Designing a nanobody against a LytTR family regulator

An arginine on a helix stood out at this site, offering a positive charge beside a strand of mostly small and polar residues. It belonged to the target, a two-component transcriptional regulator of the LytTR family from Fibrisoma limi, possibly represented here by a single domain.

Target sequence: MDASDNRITSSAFFTVFSDYKQVRIYFDDVLYIEGLKDYAKIFIVSSQYPIVTRSNLKTLFARLPVGQFCRVHQSFIVAIKRITAHQKARLFIGTQEIPVGGRFAKEFERVMNNSY

Starting nanobody: QVQLQESGGGSVQAGGSLTLSCAASGYDEEINAMGWFRQAPGKENEGVAAIYIGDGATTYADSVKGRFTISRDNAKDTVYLRMNSLKPEDTAIYYCASGSWDYGTRRFRVYWGQGTQVTVSS

The two are predicted to dock like this:
Amino acid sequence: MDASDNRITSSAFFTVFSDYKQVRIYFDDVLYIEGLKDYAKIFIVSSQYPIVTRSNLKTLFARLPVGQFCRVHQSFIVAIKRITAHQKARLFIGTQEIPVGGRFAKEFERVMNNSY
Amino acid sequence: QVQLQESGGGSVQAGGSLTLSCAASGYDEEINAMGWFRQAPGKENEGVAAIYIGDGATTYADSVKGRFTISRDNAKDTVYLRMNSLKPEDTAIYYCASGSWDYGTRRFRVYWGQGTQVTVSS
Repeated sequence: MDASDNRITSSAFFTVFSDYKQVRIYFDDVLYIEGLKDYAKIFIVSSQYPIVTRSNLKTLFARLPVGQFCRVHQSFIVAIKRITAHQKARLFIGTQEIPVGGRFAKEFERVMNNSY
Repeated sequence: QVQLQESGGGSVQAGGSLTLSCAASGYDEEINAMGWFRQAPGKENEGVAAIYIGDGATTYADSVKGRFTISRDNAKDTVYLRMNSLKPEDTAIYYCASGSWDYGTRRFRVYWGQGTQVTVSS
């Protein structure tokens, strides 16, 4: 996997390797990203199937535009614009329930308060 | 402030149809998404359907996909949930919810309706 090919080159999308091909993913299309050991599933509005890539959430999060995504759990990054609701220690992306981990609660509250 | 009022609940036999509506008042331009959630006795809230106001994208729980349709009337501040092919498992209190960025406090706010009962008998 050539990391330079996954470099973000515009404000509209990023690129990952999935099944031996480059896949372009628009930031506005992302719902959430689930980390599973050595790979990540990137869930998008435009498909019922996630894009699967070999990467971890730390590396992926570093490539995402500041202020548009939030790491809310050891296994989840969410698109802030796709949060539909939150209640207790969980949030919803569309209809999908995502847990907010205790270590991530402070950052989640900061994002929800949108400090200026 | 957004205030949400659900209507359209009731009792219906399995296989029947109902349409829920959610009327918003105090609506501002910062509403991000509206959705329907449901709570069956002894269970936690679950998402049923949601619609994003900006781009119109919709999402559905797997359990209702193909049977339920969320829509919004652009001329009115109303979101609808058309429920077809209803099953006893759909019995729950259905809540409308709105997620928005409160311009005055600059916080993400979630508003919930009071809920409307849907009962599906076999």

All structures were predicted, and every judgment about binding came from computation on those models, without measurement. Numbering runs sequentially along each chain and follows no antibody scheme.

That arginine, Arg82, began in a salt bridge with Asp55 of the binder's CDR2. The binder's framework residues Phe37 and Trp112 rested on target Ala85, while CDR3 reached target Ile80, Ile83 and the stretch from Met112 to Tyr116. All replacements were made in the binder, and each variant was compared with the template, the best design up to that point.

1. T59I/V110T ranked better and became the template. In CDR2, Ile59 gave up threonine's hydrogen bond to the backbone of target Thr95, kept touching Gly94 and reached Leu31, a natural partner for a hydrocarbon side chain. In CDR3, Thr110 stayed against target Ala85 and hydrogen-bonded to the His86 backbone, where valine had only packed. Either change could have supplied the gain.

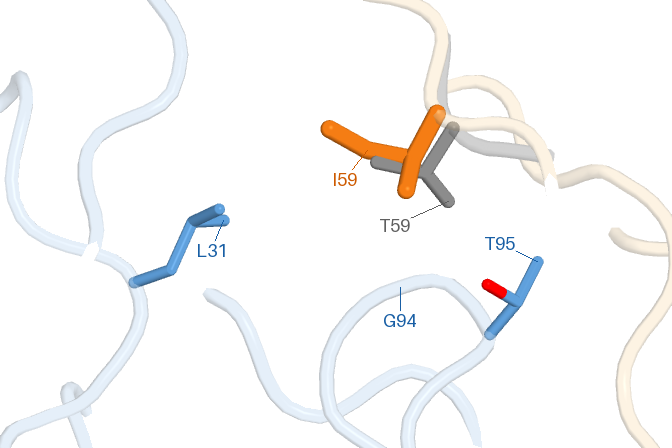
T59I near target Leu31, Gly94 and Thr95, with the old side chain gray, the new one orange and the target's residues blue. Only one of the repeated predictions is pictured each time, with dashes for its possible hydrogen bonds; the description keeps to bonds found in a majority of the models.

2. D55N/R107K ranked worse. Neutral Asn55 could not form the salt bridge and only grazed target Arg82, whereas Lys107 in CDR3 lay against target Asn113 as arginine had. The missing charge pair was the likelier cause.

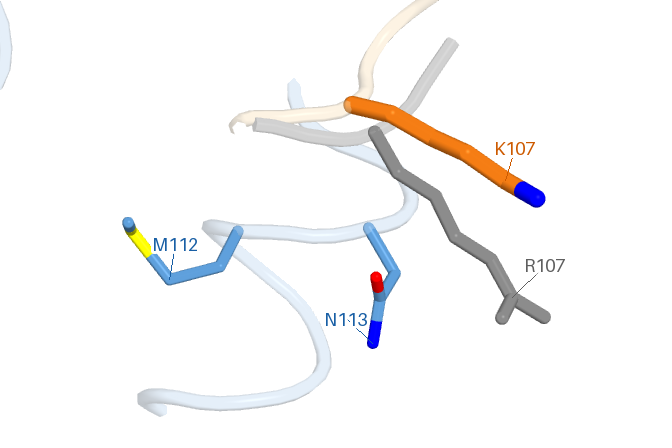
R107K beside target Met112 and Asn113.

3. G99N/R106E, both in CDR3, fell below the template. Glycine had scarcely met target Thr84, while Asn99 packed against Ile83 and Thr84 and hydrogen-bonded to the Ile83 backbone. Glu106, however, lost arginine's contact with target Tyr116 and merely brushed Asn113. Shortening that side chain and reversing its charge may have outweighed the new contacts.

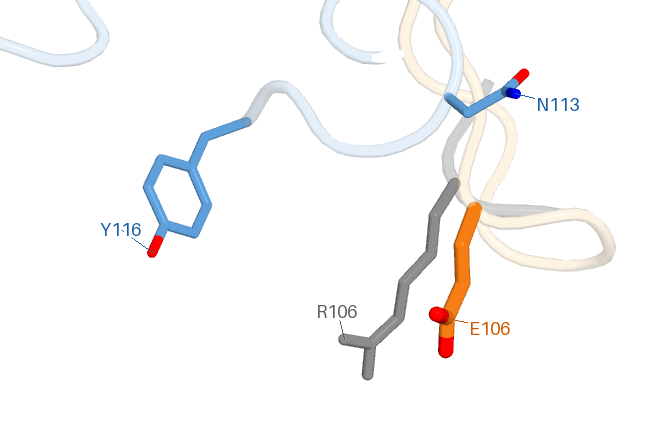
R106E with target Asn113 and Tyr116.

4. The pair N32A/S98N is expected to hurt, having ranked worse. In CDR1, Asn32 had hydrogen-bonded to the backbone of target Lys81 and Ile83, but the short alanine held no lasting contact. Position 98 remained at the fringe of target Thr84. Leaving the end of the helix unattended was a plausible cost.

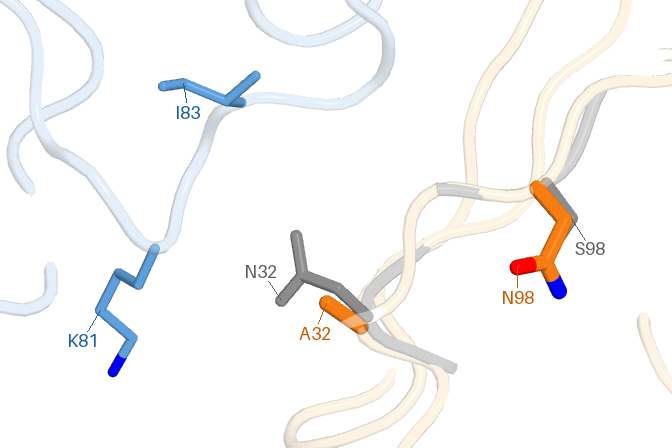
N32A/S98N, shown with target Lys81 and Ile83.

5. With W101F/R107I, both in CDR3, the design ranked worse. Trp101 had spanned target Ile80, Ser115 and Tyr116, while phenylalanine kept only Ile80, and Ile107 made only glancing contact with target Val111 and Asn113. Binder Phe108 also lost its backbone hydrogen bond to target Met112, and Asn32 its bond to Ile83, suggesting that the loops sat less well.

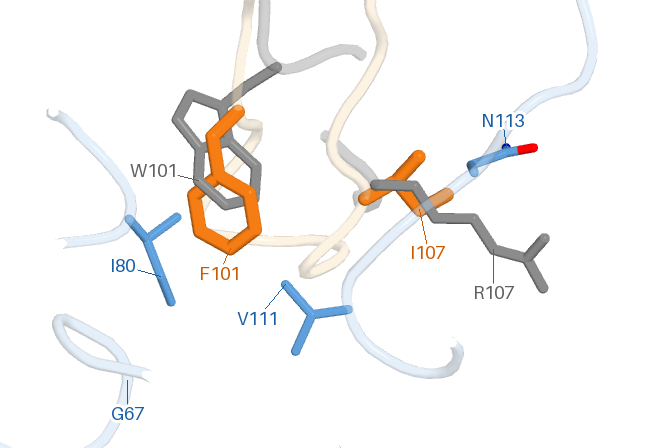
W101F/R107I near target Ile80, Val111 and Asn113, with the old binder laid onto the new pose.

6. S100A/W101I ranked better and was carried forward. Neither new residue touched the target steadily, so the tryptophan's packing had proved dispensable. Elsewhere in CDR3, Gly99 gained a backbone hydrogen bond with target Thr84, and Arg106 settled against target Asn114. Removing the bulky ring may have let the loop seat differently, although the alanine could also have contributed.

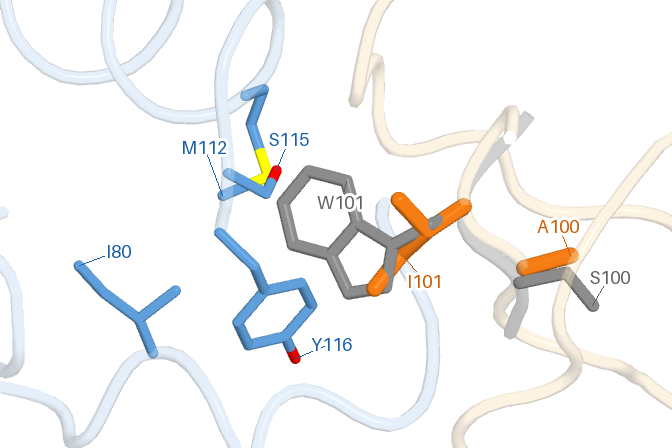
S100A/W101I with target Ile80, Met112, Ser115 and Tyr116.

7. A33E/F108Y ranked far worse, and no reliable complex was predicted. In the template, CDR1's Ala33 lay against target Thr84, while Phe108 packed on target Ile83 and Met112. A charge at the first close contact or a hydroxyl among the second's nonpolar neighbours could each have been difficult to accommodate.

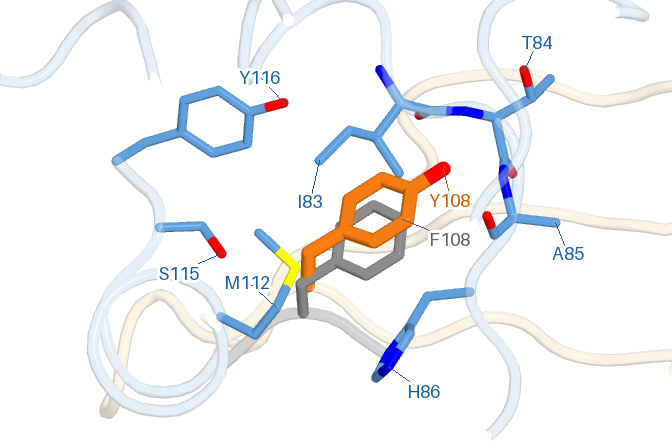
F108Y overlaid on the template's pose, among target residues including Ile83, His86 and Met112.

8. D102N/F108L also changed that phenylalanine, and it ranked worse. CDR3 position 102 had no stable target contact in either form. Leu108 still met target Ile83 and Met112 but lost the backbone hydrogen bond to Met112, and binder Asn32 and Arg106 each shed a contact. The aromatic ring may have held the loop in place better than leucine could.

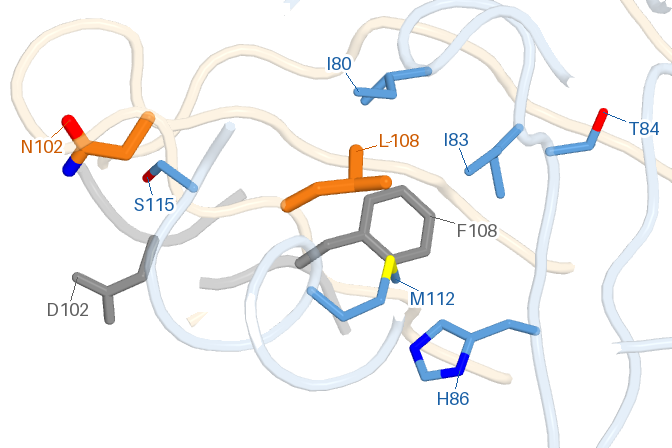
D102N/F108L, with target Ile80, Ile83, His86 and Met112.

9. G99L/D102N made no appreciable difference to the ranking, and the template stayed. Leu99 traded glycine's backbone hydrogen bond with target Thr84 for packing against Ile83, which binder Phe108 ceased to touch. Asn102 again lay clear of the target. Its apparent harmlessness here pointed to F108L as the cost in the previous variant.

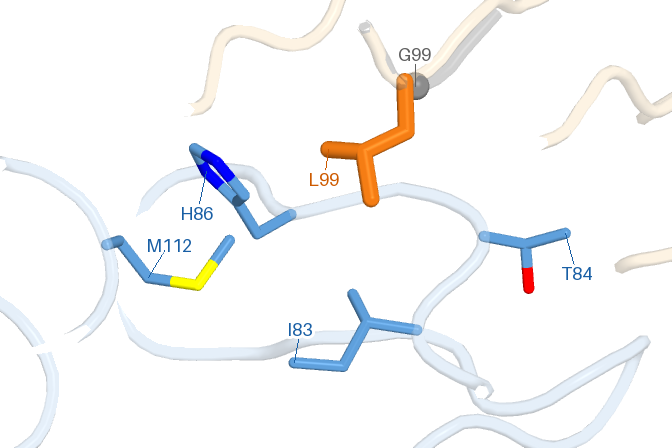
G99L beside target Ile83, Thr84, His86 and Met112.

10. For R106D/T110V, the ranking was far worse. Arg106 had packed against target Asn114 and shared a backbone hydrogen bond with Ser115, and the short, acidic aspartate kept neither. Val110 touched target Ala85 and His86 but had no hydroxyl to bond with the latter's backbone. Binder residues 32, 33 and 99 also lost contacts with target Ile83 or Thr84, suggesting a wider disturbance.

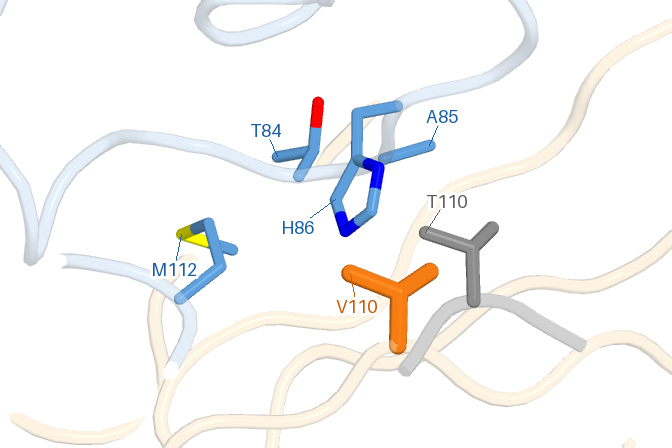
T110V next to target Thr84, Ala85, His86 and Met112.

11. D55N/R106I is expected to hurt greatly, as it ranked far worse and gave no trustworthy pose. It removed both the charge that paired with target Arg82 and the arginine that lay along target Asn114 and Ser115. Since D55N had been less damaging with another partner on an earlier template, R106I probably added to the loss.

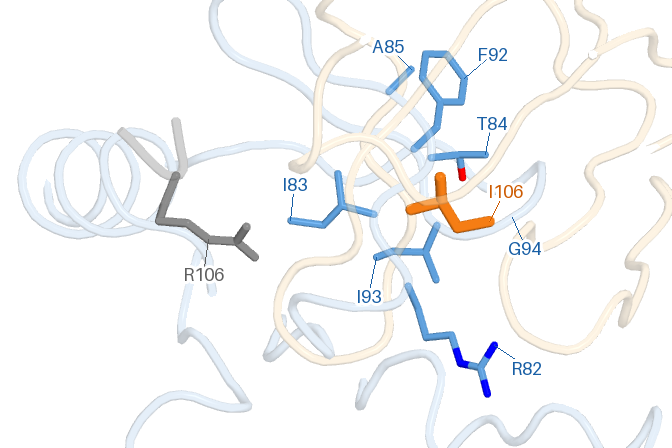
R106I overlaid on the template's pose, with target residues including Arg82, Thr84 and Phe92.

12. D55Y/G99L ranked far below the template and could not be placed on the target with confidence. Leu99 had been tolerated alongside D102N, so suspicion fell on Tyr55, which put a large neutral ring where a small acid had paired with target Arg82.

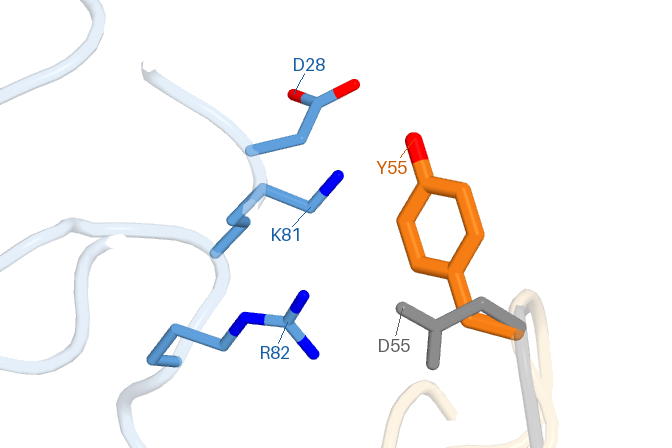
D55Y overlaid on the template's pose, near target Asp28, Lys81 and Arg82.

13. Y52F/I59T, both in CDR2, ranked about level with the template and was not kept. Lacking a hydroxyl, Phe52 lost tyrosine's hydrogen bonds to the backbone of target Arg82 and Gly94, but it packed against both residues and Leu31. Thr59 left Leu31 and Gly94 and regained its bond to the Thr95 backbone. The changes may have been individually neutral or may have cancelled.

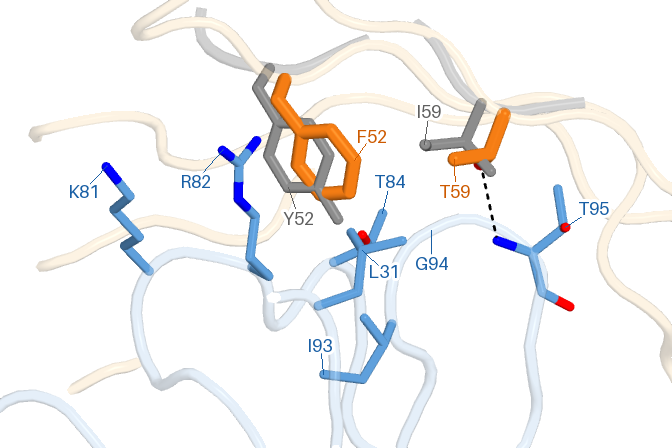
Y52F/I59T with target Leu31, Arg82, Gly94 and Thr95.

14. D55P/R107M ranked far worse, leaving no dependable pose to inspect. Proline could not pair with target Arg82 and may have strained CDR2, while methionine replaced the arginine that had rested on target Asn113. Every variant lacking Asp55 had ranked worse, though each carried a second replacement.

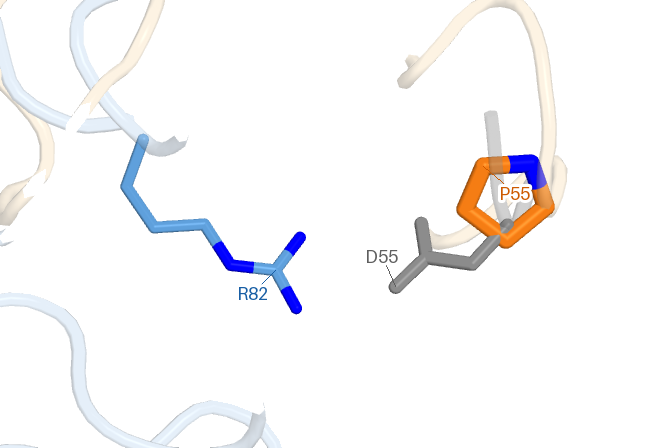
D55P overlaid on the template's pose, beside target Arg82.

15. S98I/T105I brought a large drop in rank. Both CDR3 positions were marginal before and after, 98 near target Thr84 and 105 near Asn114, so their direct contacts did not explain it. Binder Gly99 lost its backbone hydrogen bond with Thr84, hinting at a change in loop shape. Binder Glu44 gained a salt bridge with target Arg90, which did not compensate.

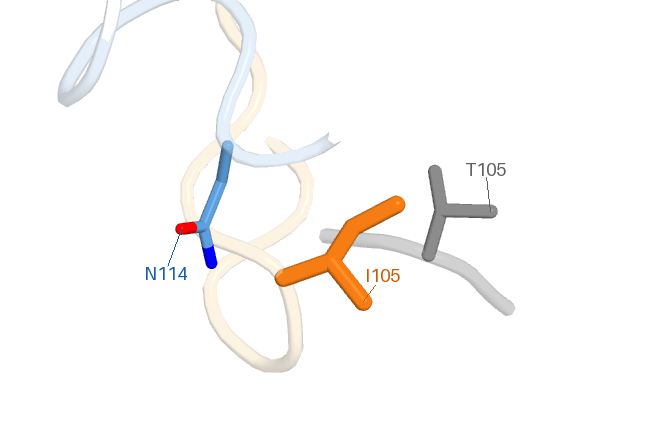
T105I near target Asn114, with the old binder laid onto the new pose.

16. N32L/Y52F ranked better and became the template. Leu32 exchanged asparagine's backbone hydrogen bonds for packing against target Lys81, whose long side chain offers a nonpolar surface that alanine had failed to reach. Phe52 lay against target Leu31, Val45 and Arg82. Binder Phe37 gained contacts with target Thr84 and Ala85, and the bridge from Glu44 to Arg90 appeared, while Gly99 lost its bond to Thr84. Nonpolar packing seemed able to replace these hydrogen bonds, but neither replacement was tested alone.

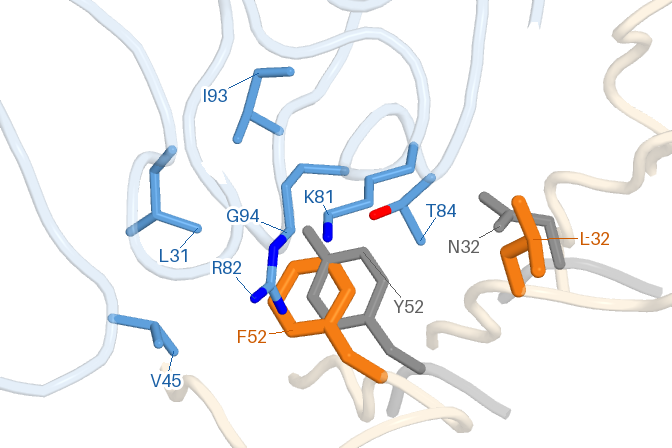
N32L/Y52F with target residues including Leu31, Val45, Lys81 and Arg82.

The best design overall carried N32L/Y52F/T59I/S100A/W101I/V110T. It ranked far better than the starting nanobody, and its interface was predicted with confidence.

Final nanobody: QVQLQESGGGSVQAGGSLTLSCAASGYDEEILAMGWFRQAPGKENEGVAAIFIGDGATIYADSVKGRFTISRDNAKDTVYLRMNSLKPEDTAIYYCASGAIDYGTRRFRTYWGQGTQVTVSS

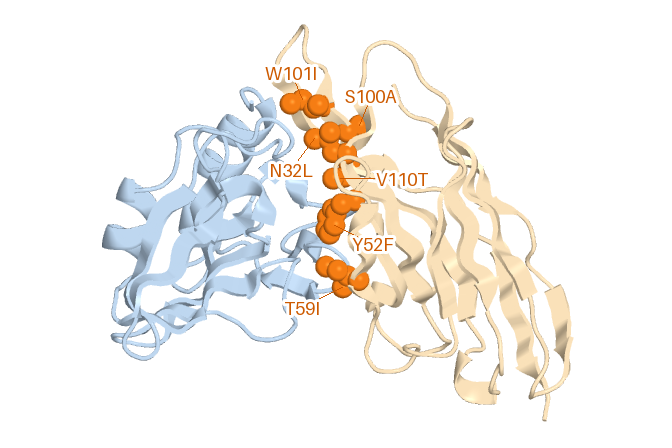
The whole final complex, with the target pale blue, the binder pale orange and the side chains that differ from the start as orange spheres.

For this target, the predictions favored an aspartate at binder position 55 facing target Arg82, with nonpolar side chains nearby: Leu32 on target Lys81, Phe52 on Leu31 and Val45, and Ile59 on Leu31 and Thr95. Along the target's strand, they favored a small Ala33 against Thr84, with binder Phe37, Thr110 and Trp112 around Ala85. Thr110 ended up packing against target His86, whose backbone bonded to Trp112 instead.

In CDR3, the models preferred Phe108 on target Ile80, Ile83 and Met112, Arg107 on Asn113, and Arg106 along Asn114 and Ser115. Position 101 did not need an aromatic ring, and isoleucine there finished against target Ser115. Because replacements always came in pairs, each preference remains an inference. The predictions argued against removing the charge at 55, replacing either arginine or Phe108, putting a charge at 33 or alanine at 32, and enlarging 98 and 105 together.